# Questions and answers on binding a Rap1a immunity protein domain

## The starting design

What is the target? It is a Rap1a immunity protein domain-containing protein from Nitrosococcus, and the sequence shown may be one domain of it.

Target sequence: MANHKFKTLTLGLWLYLLLPQIAWSDFQNGNQLLKNCTAKNDIQAKAYCIGYVAAIADVLGVGDREIGGWYACLPSHATQGDVVEIAVNWLKKHPSVRGEGASDIAAHALAKAFPCTPTP

What is the binder? It is a minibinder of 63 residues, and its starting sequence is the first baseline.

Starting design: PPKPGESPEERRRKSREAIEILSHAYFTSLAILEEAGEPTEEVLEIVERILENAAETAREILA

Backbone model:
Amino acid sequence: MANHKFKTLTLGLWLYLLLPQIAWSDFQNGNQLLKNCTAKNDIQAKAYCIGYVAAIADVLGVGDREIGGWYACLPSHATQGDVVEIAVNWLKKHPSVRGEGASDIAAHALAKAFPCTPTP
Amino acid sequence: PPKPGESPEERRRKSREAIEILSHAYFTSLAILEEAGEPTEEVLEIVERILENAAETAREILA
């Protein structure tokens, strides 16, 4: 069955992929992460929040990788929503750390929620 | 524990690169799905490819 898919959908995907080359060269801190995770009516900010925290969780899940000195042992049942909630709650509870790097803060929060038990 | 022949600086750089690739893929995929509302089969296939490509690239970087 020949599939003459709408090139309009392909164009739409191209437009999303061409969305701003966000300059990540600047340090992203906890204030910026919390702002994105709690933004109202901002699909882009919410997607950034979920994607950023999920990426951190994926890197921590590689095994021998740490972020900012933090190791986390995520259980197989942890969802993207779980890890975002953990990071957001940590940021809300600890305003003094919000000036630190976002990846270190999220990794710290996940390490506290899902500590690893090293084998002696 | 670091892999043989991998410096601590190189480990941190690889982790940052993997985070950037994965976060961009997740950001893009979620934005597409949010805008689509009820995504078609074609849109779902595109999202799946984005995530699969990012996962492969991240594994290669971290290997």
């Amino acid at each position: 069955m020949a599939n003459h898919k709408f090139k309009t959908l392909t164009l739409g995907l191209w437009l999303y992929l061409l969305l701003p080359q966000i300059a990540w060269s600047d340090f992203q801190n906890g204030n910026q992460l919390l702002k994105n995770c709690t933004a109202k009516n901002d699909i882009q900010a919410k997607a950034y929040c979920i994607g950023y925290v999920a990426a951190i969780a994926d890197v921590l899940g590689v095994g021998d990788r740490e972020i900012g000195g933090w190791y986390a042992c995520l259980p197989s049942h942890a969802t993207q929503g779980d890890v975002v909630e953990i990071a957001v709650n940590w940021l809300k509870k600890h305003p003094s750390v919000r000036g630190e790097g976002a990846s270190d803060i999220a990794a710290h929060a996940l390490a506290k929620a899902f500590p690893c038990t090293p084998t002696p | 524990p670091p892999k043989p022949g991998e410096s601590p600086e190189e480990r941190r750089r690889k982790s940052r690169e993997a985070i950037e690739i994965l976060s961009h893929a997740y950001f893009t995929s979620l934005a597409i799905l949010e805008e689509a509302g009820e995504p078609t089969e074609e849109v779902l296939e595109i999202v799946e490819r984005i995530l699969e490509n990012a996962a492969e690239t991240a594994r290669e970087i971290l290997a």

How does it sit? Helix 1 of the binder does most of the work. Ile19 lies against the target's Tyr52, Ile56, Val59 and Ile67, Leu22 against Ala55, and Ser23 against Tyr52. Tyr26 covers Gly51, Ala54, Ala55 and Asp58, and also hydrogen-bonds to Asp58. Further along, Phe27 meets Gln44, Ala47 and Tyr48, Leu30 meets Ala47 and Ile50, and Glu34 meets Ile43. Charges sit at the edge: binder Glu6 pairs with target Arg65 and binder Arg11 with target Glu66, while binder Lys3 lies near Arg65, a like charge. From helix 2, Leu62 touches Val62 and Arg65 and makes a backbone hydrogen bond to Arg65.

How are the effects known? Structures and outcomes alike are calculated from models, not measured at the bench, so whether any of these designs really binds is unknown.

## 1. Pro1Asn + Ile19Met

Does the Pro1Asn + Ile19Met mutant gain or lose affinity for the target compared with the baseline?

Prediction: It loses affinity, and the baseline stays as it is. In the baseline, Pro1 only grazes the target's Asp64 and Tyr71, whereas Ile19 sits among Tyr52, Ile56, Val59 and Ile67. The model finds no dependable placement for the mutant, so its new contacts are unknown. Methionine is nonpolar too, so the old contacts do not readily explain the loss, and the two mutations cannot be separated.

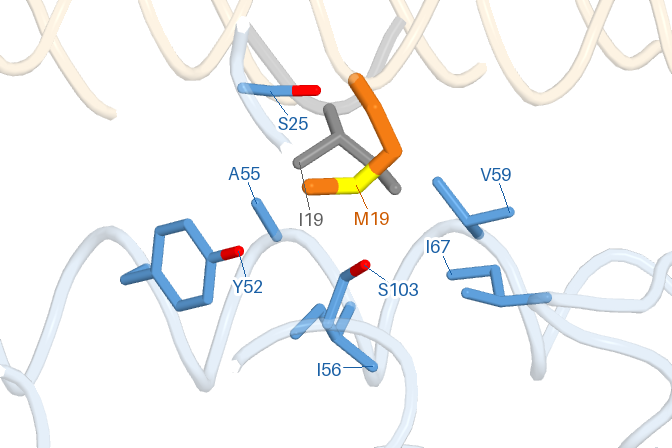
Close-up of Ile19Met, with the old side chain in gray, the new one in orange and target residues including Tyr52, Ile56, Val59 and Ile67 in blue. Throughout, dashed lines are the polar contacts of just the one model drawn; only those that persist from model to model count as bonds in the text.

## 2. Glu34Leu

How does Glu34Leu alter the way the binder recognises the target?

Prediction: Recognition worsens, and the mutation is not kept. Glu34 lies near the far end of helix 1, against the target's Ile43. Leucine looks like a natural partner for a nonpolar isoleucine, yet the mutant has no reliable modelled pose. The single listed contact does not explain this result.

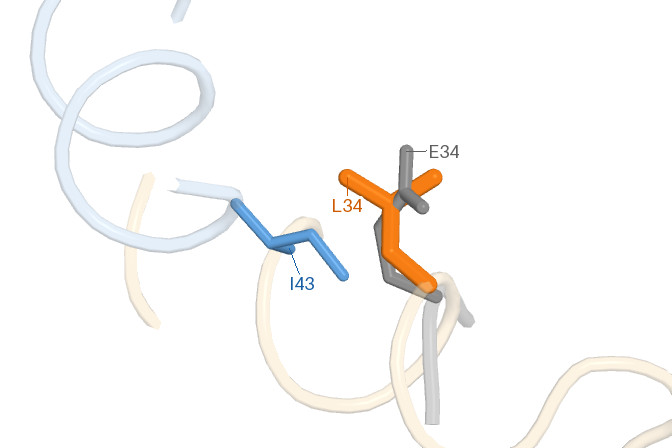
Close-up of Glu34Leu beside the target's Ile43.

## 3. Arg11Met + Ser23Asn

Would one anticipate the Arg11Met + Ser23Asn mutant to bind the target less well than the baseline?

Prediction: Yes, weaker binding is anticipated, and the baseline is retained. Arg11 forms a salt bridge with the target's Glu66, and Ser23 is a small side chain against Tyr52. Methionine carries no charge, so losing the pairing with Glu66 probably contributes. Asparagine is bulkier than serine, but its share is unknown, since the two mutations come together and the mutant's pose is uncertain.

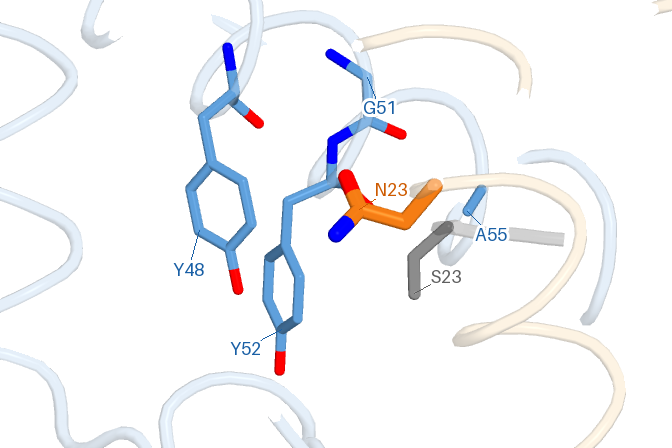
Close-up of Ser23Asn, with the target's Tyr48, Gly51, Tyr52 and Ala55.

## 4. Leu22Lys + Phe27Ser + Val43Ile

For binding to the target, is the Leu22Lys + Phe27Ser + Val43Ile mutant an upgrade or a downgrade?

Prediction: A downgrade, so none of the three mutations is carried forward. Leu22 touches the target's Ala55, and Phe27 covers Gln44, Ala47 and Tyr48. Val43, on helix 2, has no steady contact with the target. A likely reason is polarity: lysine and serine replace two nonpolar side chains that face a largely nonpolar surface. The model does not settle on a pose, so the shares stay unknown.

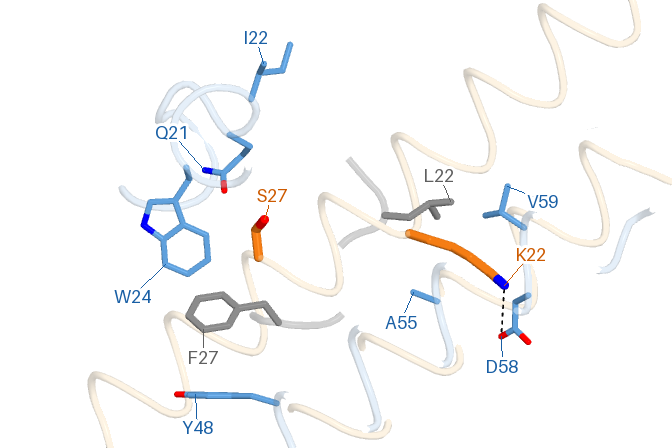
Close-up of Phe27Ser and Leu22Lys, with target residues including Trp24, Tyr48, Ala55 and Val59.

## 5. Leu22Ile + Ile46Val

What is the expected affinity change for the Leu22Ile + Ile46Val mutant?

Prediction: A decrease, and the baseline is unchanged. Leu22 rests on the target's Ala55, while Ile46 on helix 2 has no steady target contact. Both mutations swap one nonpolar side chain for another, so polarity offers no explanation. Without a trustworthy pose for the mutant, the cause stays open.

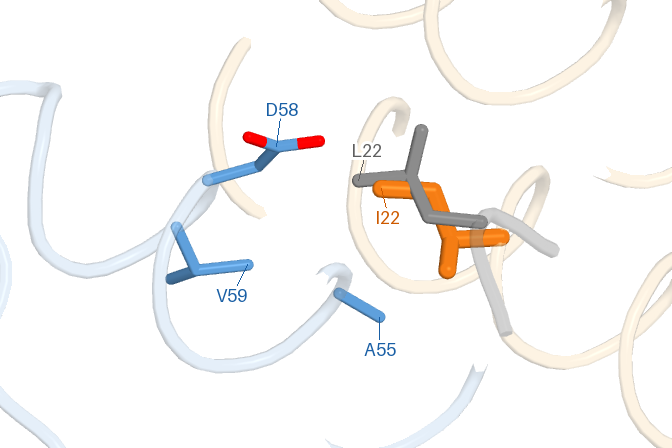
Close-up of Leu22Ile, with the target's Ala55, Asp58 and Val59.

## 6. Arg16Ser + Tyr26Arg

What's the verdict on Arg16Ser + Tyr26Arg?

Prediction: Favourable: binding improves by a large margin, and both mutations enter the baseline. Position 16 has no steady target contact before or after. At position 26, tyrosine covers Gly51, Ala54, Ala55 and Asp58 and hydrogen-bonds to Asp58. Arginine keeps Gly51 and Ala54, forms a salt bridge with Asp58 and adds a hydrogen bond to Gln80. Elsewhere, binder Arg12 now pairs with target Asp104. The inference is that positive charge suits this acidic part of the target, though the two mutations are not tested apart here.

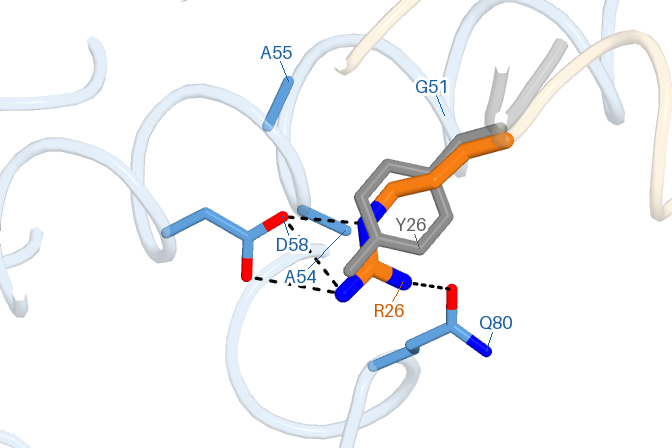
Close-up of Tyr26Arg, with the target's Gly51, Ala54, Ala55, Asp58 and Gln80.

## 7. Glu6Tyr + Leu22Ile + Leu30Val

Does the Glu6Tyr + Leu22Ile + Leu30Val mutant gain or lose affinity relative to the new baseline?

Prediction: It loses affinity, and by a lot, so the baseline stands. Glu6 pairs with the target's Arg65, Leu22 touches Ala55 and Asp58, and Leu30 lies on Ala47 and Ile50. Tyrosine lacks the negative charge that meets Arg65, and valine is smaller than leucine; either change may cost contact. The mutant's pose is unresolved, and no single mutation can be blamed.

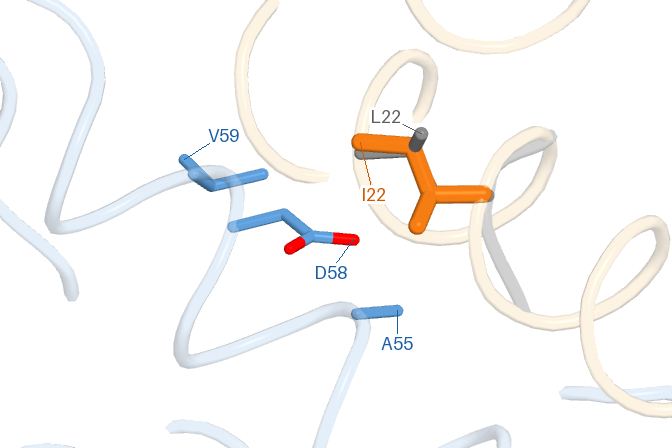
Close-up of Leu22Ile, the mutant laid onto the earlier design's pose, with the target's Ala55, Asp58 and Val59.

## 8. Phe27Ile

How does Phe27Ile alter the way the binder recognises the target?

Prediction: Recognition improves, and Ile27 joins the baseline. Phenylalanine touches the target's Trp24, Gln44, Ala47 and Tyr48. Isoleucine gives up Trp24 and Gln44, keeps Ala47 and Tyr48, and picks up Gly51. The side chain of binder Arg11 also gains a hydrogen bond to the backbone of Asp64. Perhaps the smaller nonpolar side chain suits this spot better, but the contacts only partly account for the gain.

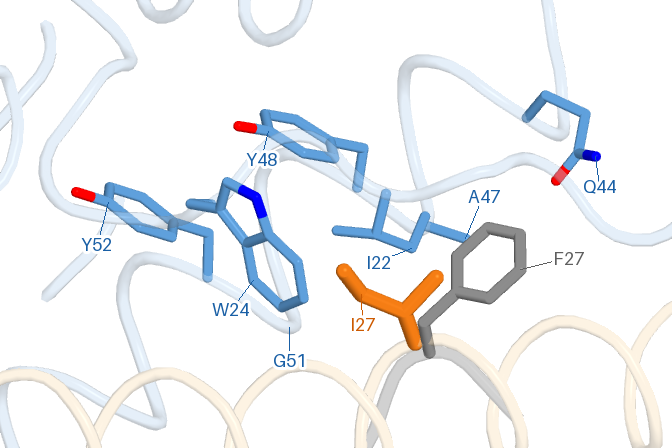
Close-up of Phe27Ile, with target residues including Trp24, Gln44, Ala47, Tyr48 and Gly51.

## 9. Ile19His + Glu20His

Would one anticipate the Ile19His + Glu20His mutant to bind the target less well than the baseline?

Prediction: Yes, much weaker binding is anticipated, and neither mutation is kept. Ile19 still sits among Tyr52, Ile56, Val59 and Ile67, while Glu20 has only slight contact with Trp24 and Ser25. Histidine is more polar than isoleucine, which probably fits poorly with those mostly nonpolar neighbours. No firm pose emerges, and the part played by position 20 is unclear.

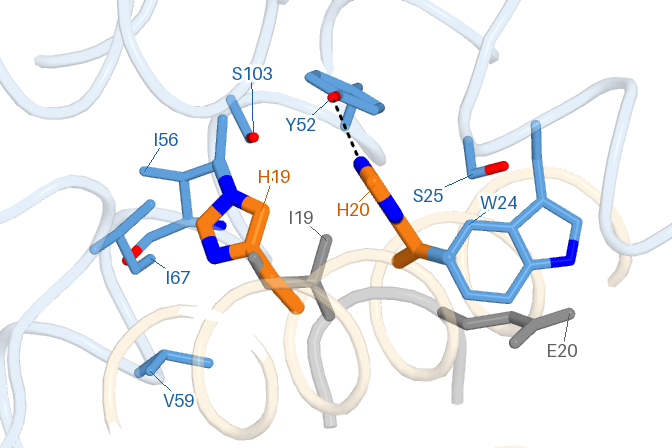
Close-up of Ile19His and Glu20His, with target residues including Trp24, Ser25, Tyr52, Ile56 and Val59.

## 10. Glu9Arg + Ser23Thr + Arg26Ile

For binding to the target, is the Glu9Arg + Ser23Thr + Arg26Ile mutant an upgrade or a downgrade?

Prediction: A downgrade, and a large one; the baseline holds. Glu9 has no steady target contact, and Ser23 rests on Tyr52. Arg26 holds the salt bridge with Asp58 and the hydrogen bond to Gln80. Isoleucine can make neither, which is a plausible reason for the drop, although three mutations change at once and the mutant's own contacts cannot be read.

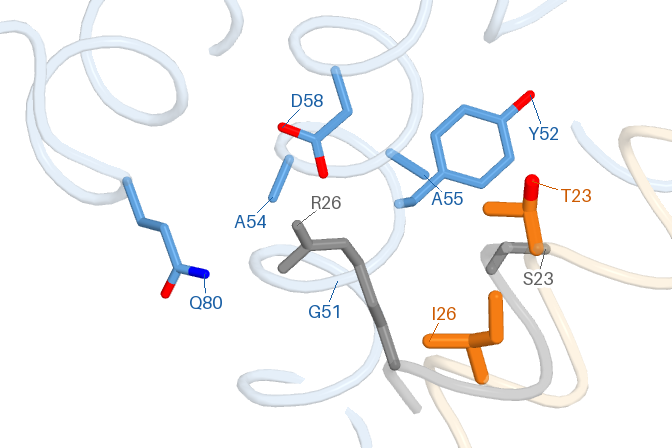
Close-up of Ser23Thr and Arg26Ile, with target residues including Tyr52, Ala54, Asp58 and Gln80.

## 11. Arg26Leu + Ile27Leu + Ala63Ile

What is the expected affinity change for the Arg26Leu + Ile27Leu + Ala63Ile mutant?

Prediction: A large decrease, so the baseline is kept. Arg26 has its polar links to Asp58 and Gln80, Ile27 covers Ala47, Tyr48 and Gly51, and Ala63 lightly touches Arg65. Leucine at position 26 has no charge to offer Asp58, a likely part of the cause. What the other two mutations add is unknown, as the model gives no clear pose.

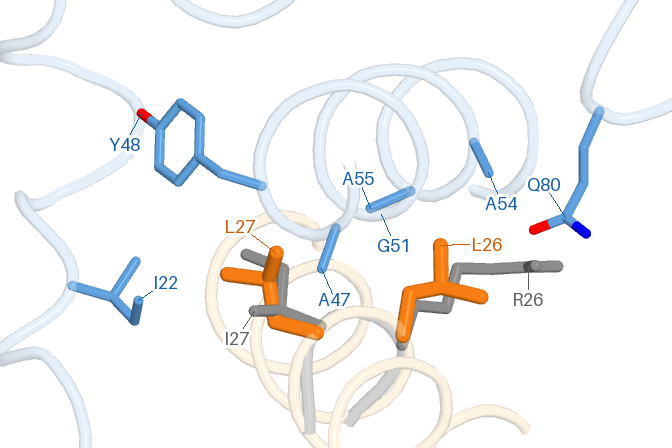
Close-up of Arg26Leu and Ile27Leu, the mutant laid onto the earlier design's pose, with target residues including Ala47, Tyr48, Gly51 and Gln80.

## 12. Ser15Thr + Glu20Asn + Leu30Phe

What's the verdict on Ser15Thr + Glu20Asn + Leu30Phe?

Prediction: Favourable: binding improves, and all three mutations join the baseline. Ser15 only brushes Val59, Arg65 and Glu66, whereas Thr15 packs against Arg65 and hydrogen-bonds to it. Asn20 settles on Ser25, where Glu20 had slight contact. Phe30 keeps Ala47 and Ile50 and adds Lys46, as its larger side chain may allow. Binder Pro1 gains contact with Asp64, and Arg11 with Arg65. In exchange, binder Glu6 loses its salt bridge with Arg65, and binder Leu62 loses target Val62. The credit belongs to the set.

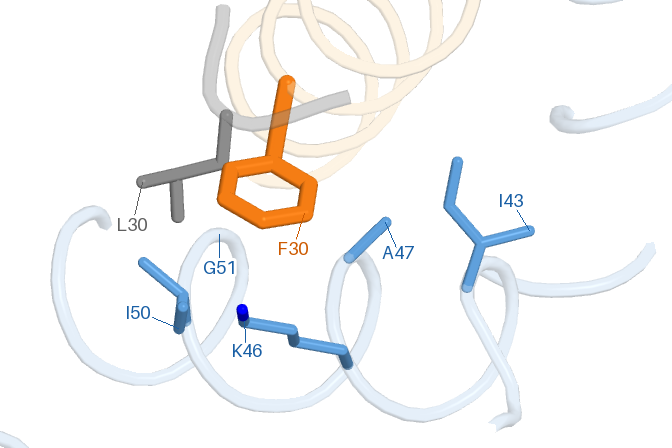
Close-up of Leu30Phe, with the target's Ile43, Lys46, Ala47, Ile50 and Gly51.

## 13. Thr15Leu + Arg26Ile

Does the Thr15Leu + Arg26Ile mutant gain or lose affinity compared with the baseline?

Prediction: It loses a great deal of affinity, and the baseline remains. Thr15 hydrogen-bonds to Arg65, and Arg26 links to Asp58 and Gln80. Leucine and isoleucine are nonpolar and can replace none of these polar links, which probably matters. The pair is not separated, and the mutant's placement is uncertain.

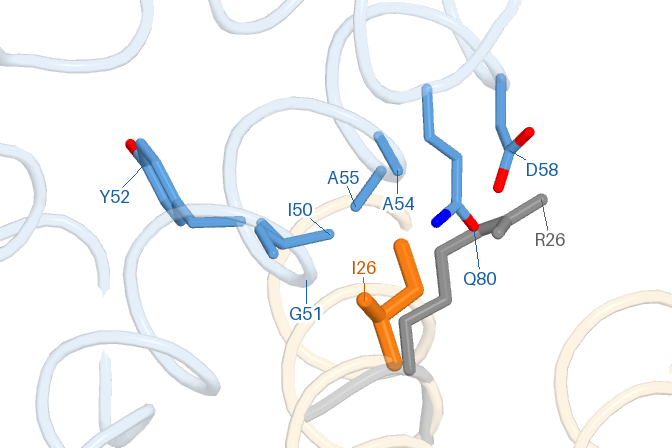
Close-up of Arg26Ile, the mutant laid onto the earlier design's pose, with target residues including Gly51, Ala54, Asp58 and Gln80.

## 14. Arg26Ala

How does Arg26Ala alter the way the binder recognises the target?

Prediction: Recognition worsens greatly, and Arg26 stays in the baseline. This mutation stands alone, so the effect belongs to position 26. Arginine covers Gly51, Ala54, Ala55 and Asp58, with a salt bridge to Asp58 and a hydrogen bond to Gln80. Alanine is small and uncharged, so it presumably forfeits most of this; the model offers no dependable pose to check.

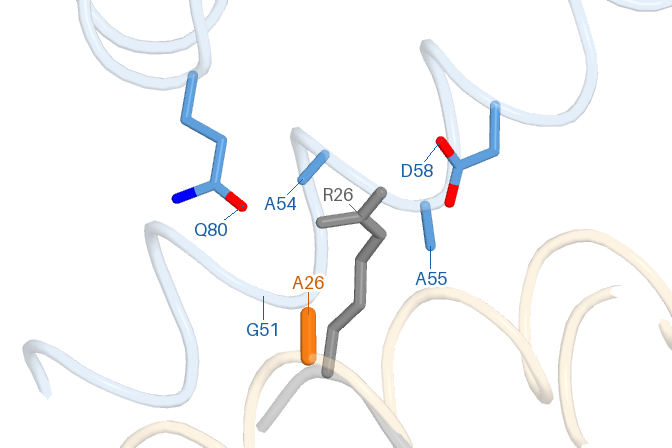
Close-up of Arg26Ala, the mutant laid onto the earlier design's pose, with the target's Gly51, Ala54, Ala55, Asp58 and Gln80.

## 15. Arg26Leu

Would one anticipate the Arg26Leu mutant to bind the target less well than the baseline?

Prediction: Yes, far weaker binding is anticipated, and the baseline is again unchanged. Leucine restores some of the bulk that alanine lacks, but not the charge facing Asp58 or the hydrogen bond to Gln80. Those polar links are therefore the likelier need, though the mutant's pose is not settled.

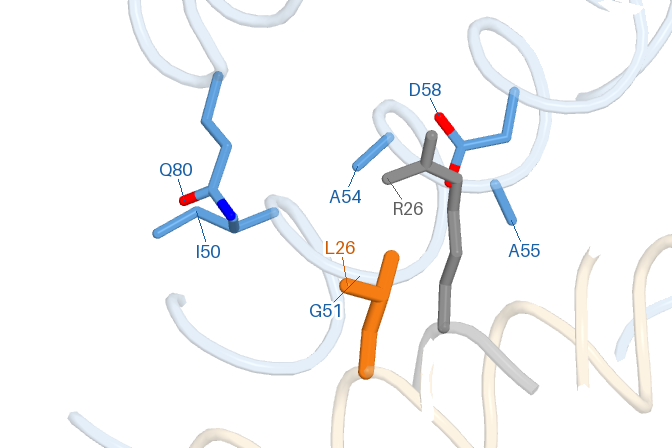
Close-up of Arg26Leu, with target residues including Ile50, Gly51, Ala54, Asp58 and Gln80.

## 16. His24Tyr + Arg26Glu + Glu42Ile

For binding to the target, is the His24Tyr + Arg26Glu + Glu42Ile mutant an upgrade or a downgrade?

Prediction: A downgrade, and none of the mutations is adopted. Here the new contacts are visible. Tyr24 packs against Leu17 and hydrogen-bonds to its backbone, where His24 only grazed Tyr16 and Ala23. Asn20 gains a hydrogen bond to the backbone of Ser25, and binder Leu62 regains target Val62. Position 42 touches nothing steadily. Glu26, however, keeps only Gly51 and Ala54 and places a negative charge near Asp58. That repulsion probably outweighs the gains.

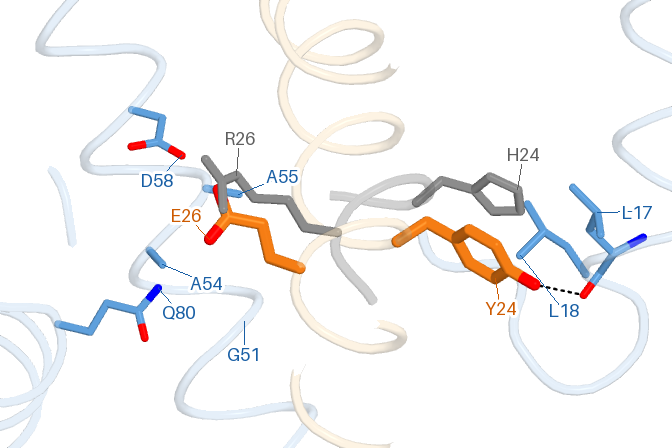
Close-up of Arg26Glu and His24Tyr, with target residues including Leu17, Gly51, Ala54, Asp58 and Gln80.

## The best design

Which design ends up best? It is the baseline set at the twelfth mutant, carrying Ser15Thr, Arg16Ser, Glu20Asn, Tyr26Arg, Phe27Ile and Leu30Phe. It is predicted to bind far better than the starting design, and its modelled interface is confident.

Final design: PPKPGESPEERRRKTSEAINILSHARITSFAILEEAGEPTEEVLEIVERILENAAETAREILA

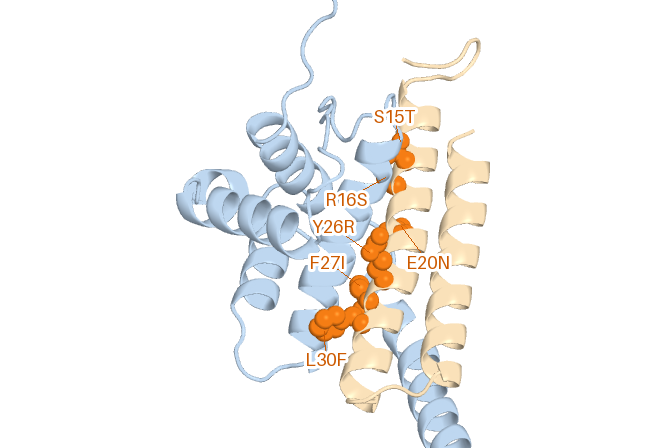
The whole final complex, with the target in pale blue, the binder in pale orange and the side chains that differ from the start as orange spheres.

## What this target wants from a binder

Which position matters most? The predictions favor arginine at position 26, facing Asp58 and Gln80. Alanine and leucine each fail there alone, while isoleucine and glutamate fail in company. Avoid losing the positive charge, and above all avoid reversing it.

What belongs along the rest of helix 1? Nonpolar side chains: isoleucine at 19, leucine at 22, isoleucine at 27 and, within a winning set, phenylalanine at 30. Nonpolar alone is not enough, since the mutants with methionine at 19, isoleucine at 22 or leucine at 27 all fare worse, though never as single mutations. Small Ser23 against Tyr52 is best left alone, with the same doubt.

What suits the edges? Arg11 near Glu66 and Arg12 near Asp104 offer positive charge to acidic residues, and Thr15 gives Arg65 a hydrogen bond. Glu6 seems less essential, because its salt bridge disappears in the best design. Glu34 is worth keeping even though its contact with Ile43 does not say why.